The target is a transcriptional regulator from Comamonadaceae, or possibly one domain of it.

Target sequence: MNLRSYLDLLPHGDIRKFAQRLCISSVYLQQLAARLDGRRPSPGLCRRIERETDGAVTLAELRPEDWMEIWPEIAESQSAAIVPA

Starting nanobody, numbered sequentially along the chain: QVQLQESGGGLVQPGGSLRLSCAASGTIVSSNGLGWYRQAPGKERELVASINYRGKIYYAESVEGRFTISRDNVKNTLYLQMNSLKPEDTAMYYCRDFHSRSWGQGTQVTVSS

Predicted structure:
């Protein structure tokens, strides 16, 4: 799911706590969710968001243009997970 | 503190249907988002469906058109109607309350011919 939709699952006060767990400001989190000025999370922040959302917000969702180039090992693992050898 | 208990899993043939239930105990605020995750053996947990406090629904692409999420705020129960089940849907299914960050114990769904 996209980051905006994930934040909409959280009660009002929990968005601030979520930003704190990510070590970012609530303002920056909202800017990322709105994709303001074409902003994308850094690769490290993408991994933190994926972990903190328990996989609900994926790397592909956060960086659709280049996630396979940044994490080729994860892209390969997702293909192999359908047919494990 | 919220406690979640899933039920309704089982063994079904491909093309079959199951309805999962998640009974919540403790204090549930109707403004909480709720969802269903699943985890197949050797795979990462994935979000299957969610519903926010305004009733906005999300489905994973792999289940869209086949699964229906709903909630009953009077009974404090979350449902997942699963139709046209495929072997790929075989997993442990977990209920999630996004406020408390609680998980249930899971219910096994097995789709096998």

All structures and changes in binding described here are computed, and none has been checked by experiment.

The first step, S31D+N52S, is expected to give a stronger binder. In the binder's CDR1, position 31 makes no lasting target contact as either residue. In CDR2, the smaller S52 rests against the target's helical L9, as N52 did. The contacts do not explain the gain, and neither mutation can be credited alone. Both are carried into the new parent, the best design so far, on which the next step builds.

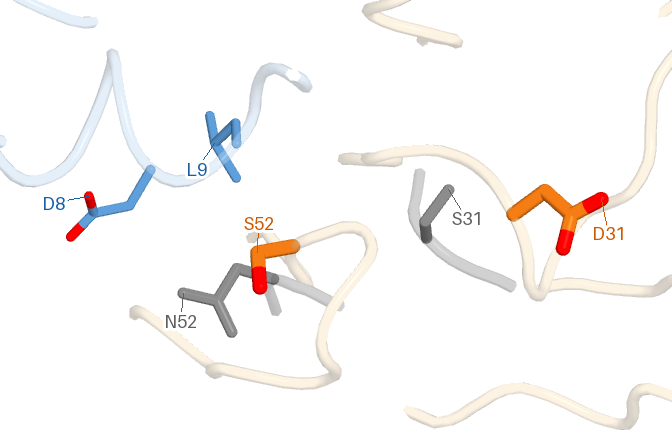
S31D+N52S near target D8 and L9, with old side chains in gray, new ones in orange and target residues in blue. Each close-up shows one of several predicted models, with close polar atoms joined by dashes; some don't hold up in repeat predictions, and the text doesn't count them.

With S52Y+F98Y, a much weaker binder is predicted. In the parent, S52 touches target L9, and F98 in CDR3 lies against target Y6 and L9. The variant cannot be placed reliably on the target. Extra bulk at 52 or a hydroxyl at 98 may fit this hydrophobic patch poorly, and the pair is dropped.

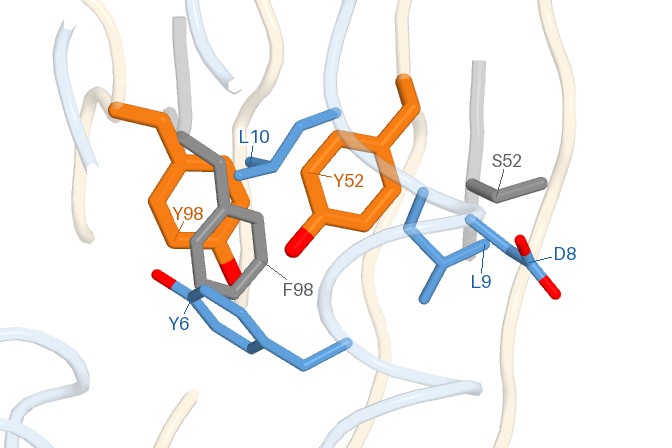
S52Y+F98Y with target Y6, D8, L9 and L10.

Y53R+R101Y is expected to bind more weakly, so the parent stays. In CDR2, Y53 covers the target's loop residues L10 and P11, whereas arginine hydrogen-bonds to the L10 backbone. In CDR3, R101 forms a salt bridge with target E52 and leans on target R21 despite their like charges, while tyrosine finds no stable contact. The binder's F98 gains contact with L10, but its H99 loses hold of target D14. Either mutation could be responsible.

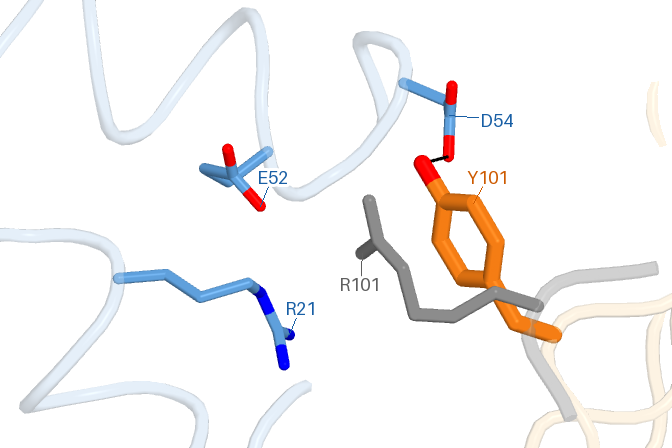
R101Y with target R21, E52 and D54.

H99Y is predicted to weaken binding greatly and is set aside. The parent's H99, in CDR3, sits against the target's helical D14 and hydrogen-bonds to it. Tyrosine yields no dependable model of the complex, perhaps because its longer side chain cannot offer a donor in the same place.

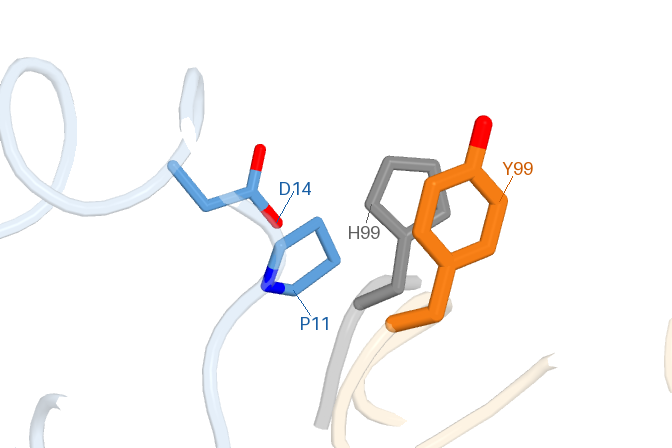
H99Y with target P11 and D14.

A much weaker binder is also expected from R101I, which is discarded. Isoleucine is short, branched and uncharged, so it cannot reproduce the salt bridge to target E52. Its contacts are unknown because the binding pose is uncertain.

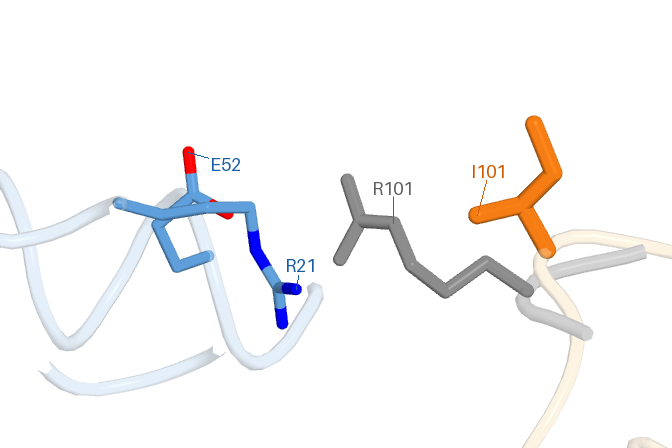
R101I with target R21 and E52.

For Y53D+F98W, predicted binding falls far below the parent's, with no reliable pose. Aspartate puts a charge where a ring covered target L10 and P11, and tryptophan enlarges the ring beside target Y6 and L9. Either could disturb the hydrophobic packing, and neither is kept.

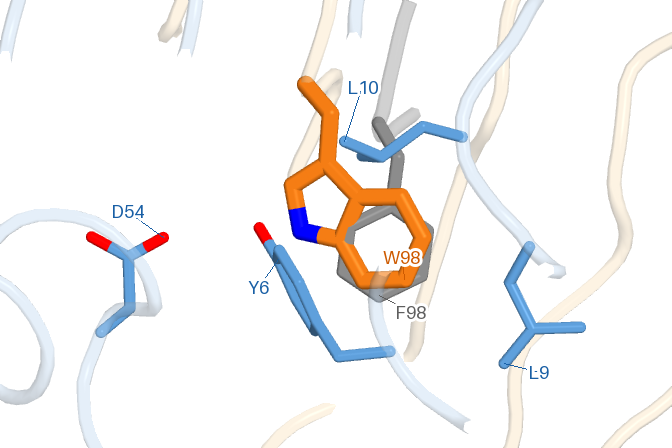
F98W with target Y6, L9, L10 and D54.

H99Q is expected to be a far weaker binder. Glutamine can donate hydrogen bonds, yet here it lies against target P11 and loses both the bond and the packing with D14. Polarity alone appears insufficient, and histidine stays.

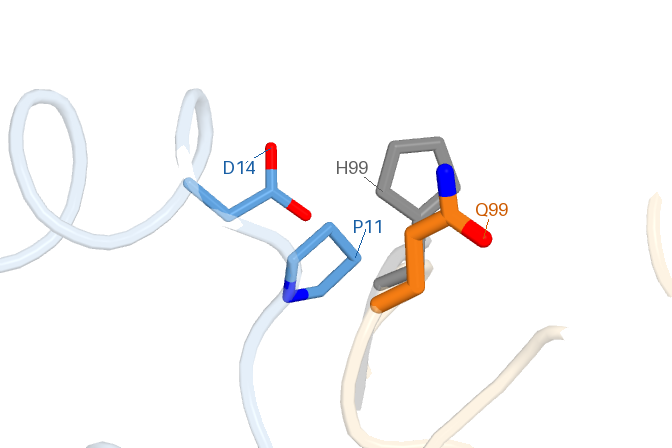
H99Q with target P11 and D14.

Y58F leaves predicted binding about the same. This CDR2 tyrosine touches target M1 and hydrogen-bonds to its backbone, while phenylalanine keeps only the packing. The hydroxyl therefore seems dispensable, but with nothing gained the parent retains Y58.

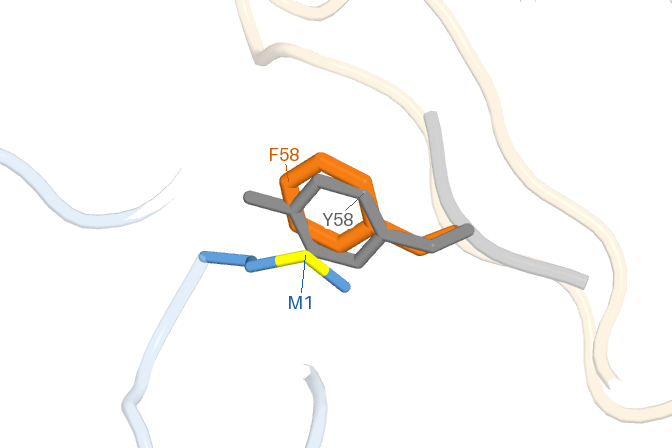
Y58F with target M1.

G33A is expected to make a stronger binder. Glycine at this CDR1 position only grazes target L9, whereas alanine's methyl group settles against it. The binder's Y53 also gains a backbone-to-backbone hydrogen bond with L9, although its S50 loses contact with that leucine. The methyl probably fills a small gap and helps seat the neighboring loop. A33 joins S31D and N52S in the parent.

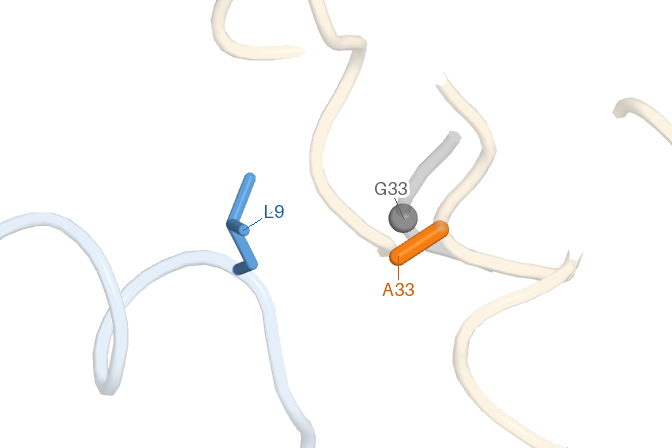
G33A with target L9.

A33F+H99K gives what is predicted to be a much weaker binder, and is rejected. No trustworthy pose emerges. Phenylalanine may crowd target L9, and lysine, though opposite in charge to target D14, lacks histidine's compact shape. Their effects cannot be separated.

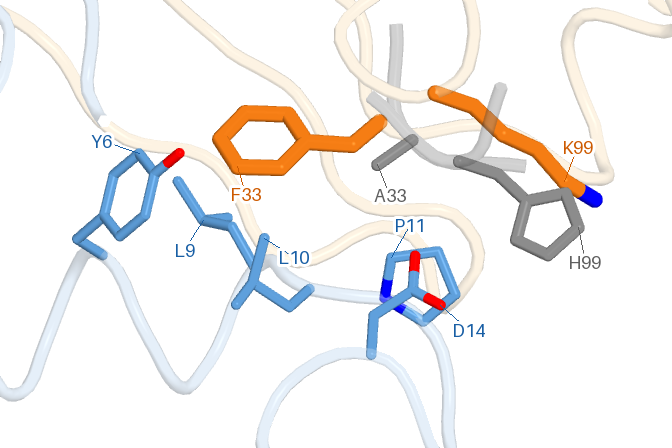
A33F+H99K with target Y6, L9, L10, P11 and D14.

With H99T, the design is expected to bind more weakly. Threonine still touches target D14 and hydrogen-bonds to it, so the contacts do not account for the loss. Keeping the bond may limit the damage, since glutamine lost it and fared worse against its own parent. H99 is retained.

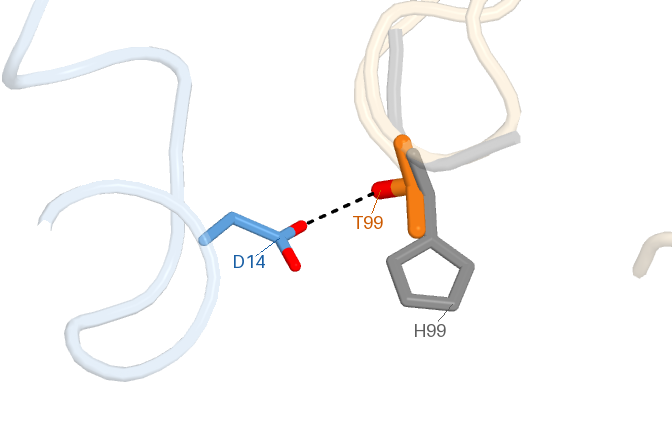
H99T with target D14.

A33V brings a steep drop in predicted binding and leaves the pose unresolved. Valine is hydrophobic like alanine, but branches close to the backbone. The space beside target L9 seems to hold a methyl group and little more, so alanine remains.

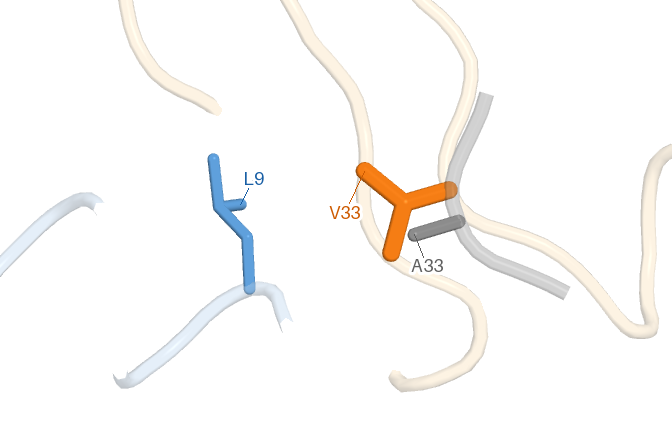
A33V with target L9.

R101Q is expected to be a much weaker binder, again without a credible pose. Glutamine is polar and fairly long, but has no positive charge to pair with target E52. Removing the like charge near target R21 does not appear to compensate, and arginine stays.

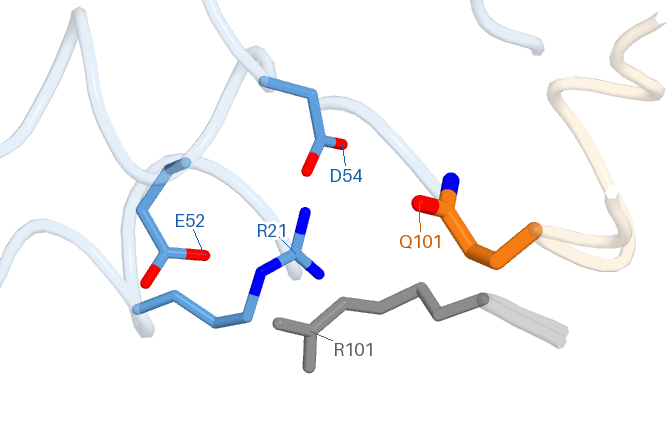
R101Q with target R21, E52 and D54.

Y53V+F98E is predicted to bind far more weakly and is not adopted. Valine offers less surface than the tyrosine spanning target L9, L10 and P11, while glutamate brings a charge to the ring's place beside Y6 and L9. With no firm pose and both rings removed together, the loss cannot be assigned to either.

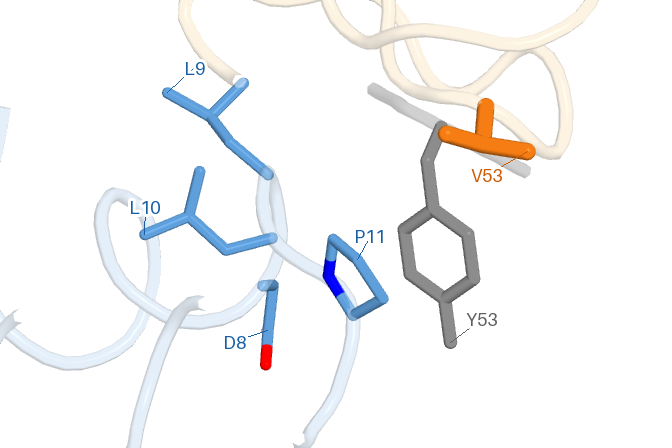
Y53V, with the variant laid onto the parent's pose, beside target D8, L9, L10 and P11.

From R101D, a far weaker binder is expected. Aspartate might seem a partner for target R21, but it makes no persistent contact and carries the same charge as target E52. The disruption spreads: the binder's S52 leaves L9, Y53 loses its backbone bond to L9, and H99 loses its bond to D14. This suggests that R101, which is kept, helps position the wider interface.

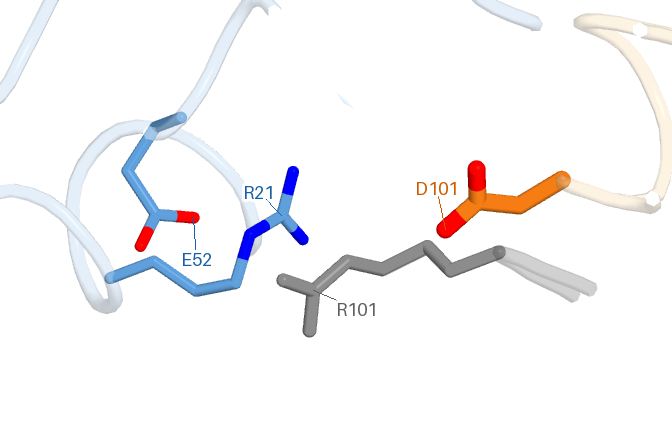
R101D with target R21 and E52.

Y53W is expected to bind about as well as the parent. Tryptophan preserves the backbone bond with target L9 and the packing on L10 and P11. It gives up packing on L9 but adds a hydrogen bond to the L10 backbone. The exchange appears even, and Y53 stays.

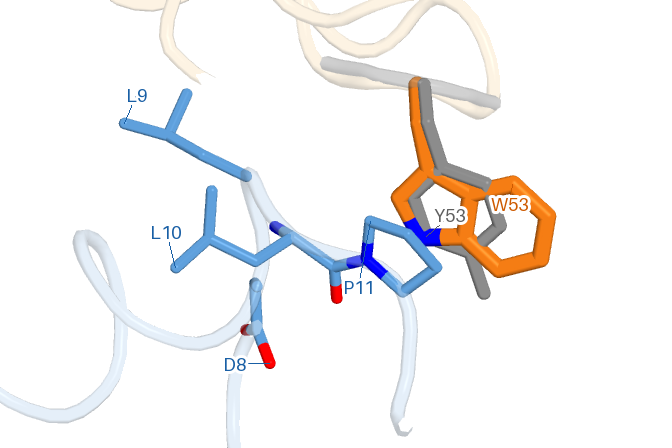
Y53W with target D8, L9, L10 and P11.

Y53W+R96K likewise makes little difference to predicted binding. W53 behaves as it did alone, and lysine at CDR3 position 96 maintains arginine's salt bridge to the target's loop residue D54. Either positive side chain seems adequate here, and the parent is unchanged.

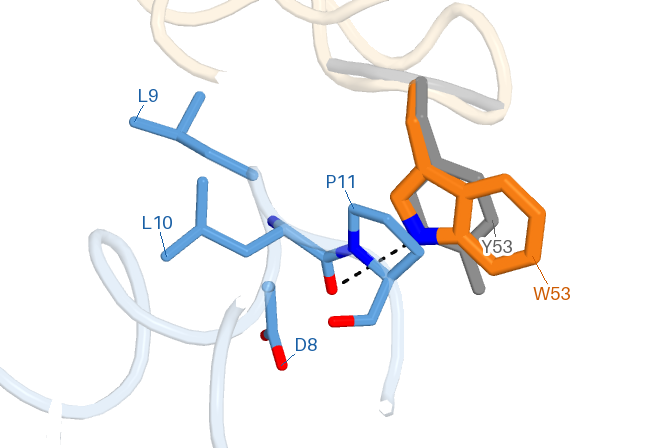
Y53W, from the Y53W+R96K variant, with target D8, L9, L10 and P11.

Y53L is expected to be a much weaker binder and is discarded. Leucine touches only target P11, losing the packing on L9 and L10 and the backbone bond to L9. The binder's S50 regains contact with L9 as S52 loses it. Given tryptophan's result, this position seems to need a broad aromatic surface beyond simple hydrophobicity.

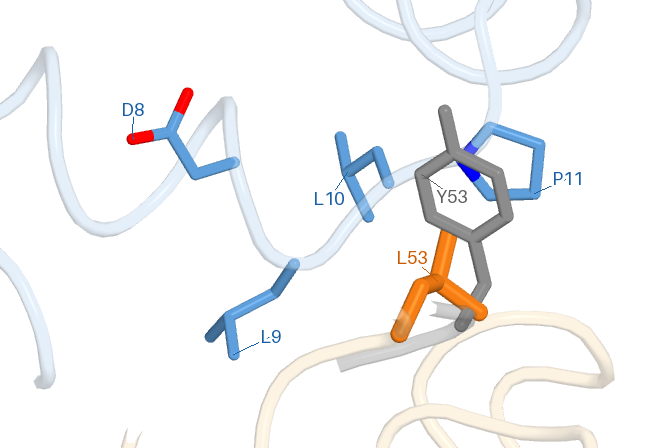
Y53L with target D8, L9, L10 and P11.

The best design overall carries S31D+G33A+N52S. It is predicted to be a much stronger binder than the starting nanobody, and its interface is modelled with confidence.

Final sequence: QVQLQESGGGLVQPGGSLRLSCAASGTIVSDNALGWYRQAPGKERELVASISYRGKIYYAESVEGRFTISRDNVKNTLYLQMNSLKPEDTAMYYCRDFHSRSWGQGTQVTVSS

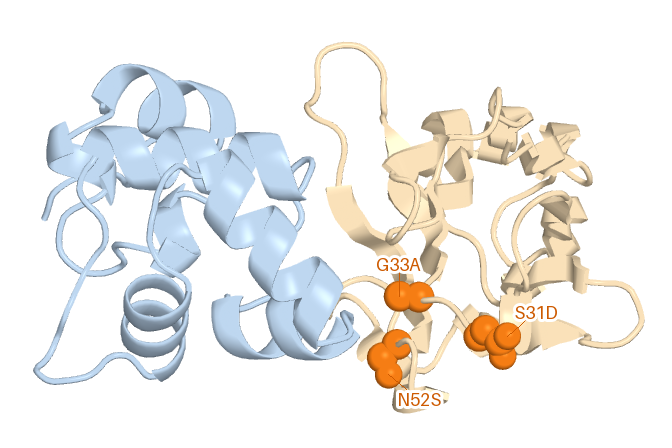
The final complex, with the target in pale blue, the binder in pale orange and side chains that differ from the start as orange spheres.

Against this target, the predictions favor a close fit around L9 and the adjoining L10 and P11. On the binder, that means alanine at 33, where glycine does less well and valine far less, and tyrosine or tryptophan at 53 in preference to leucine. S52 and F98 complete the patch, with F98 also meeting target Y6. Their replacements fared badly, though only in pairs, and the benefit of D31 and S52 was likewise seen only together.

The predictions also favor specific partners for the target's acidic residues: histidine at binder position 99 for D14, arginine at 101 for E52, and arginine or lysine at 96 for D54. At 58, either tyrosine or phenylalanine serves against target M1. The binder's framework adds contacts that no step tested: Y37 with the T53 backbone, D54 and A56, L47 with M1 and A56, and W103 with D54. The changes to avoid are extra bulk at 33, loss of the aromatic ring at 53, and replacement of H99 or R101, where no substitute tried is expected to match the original.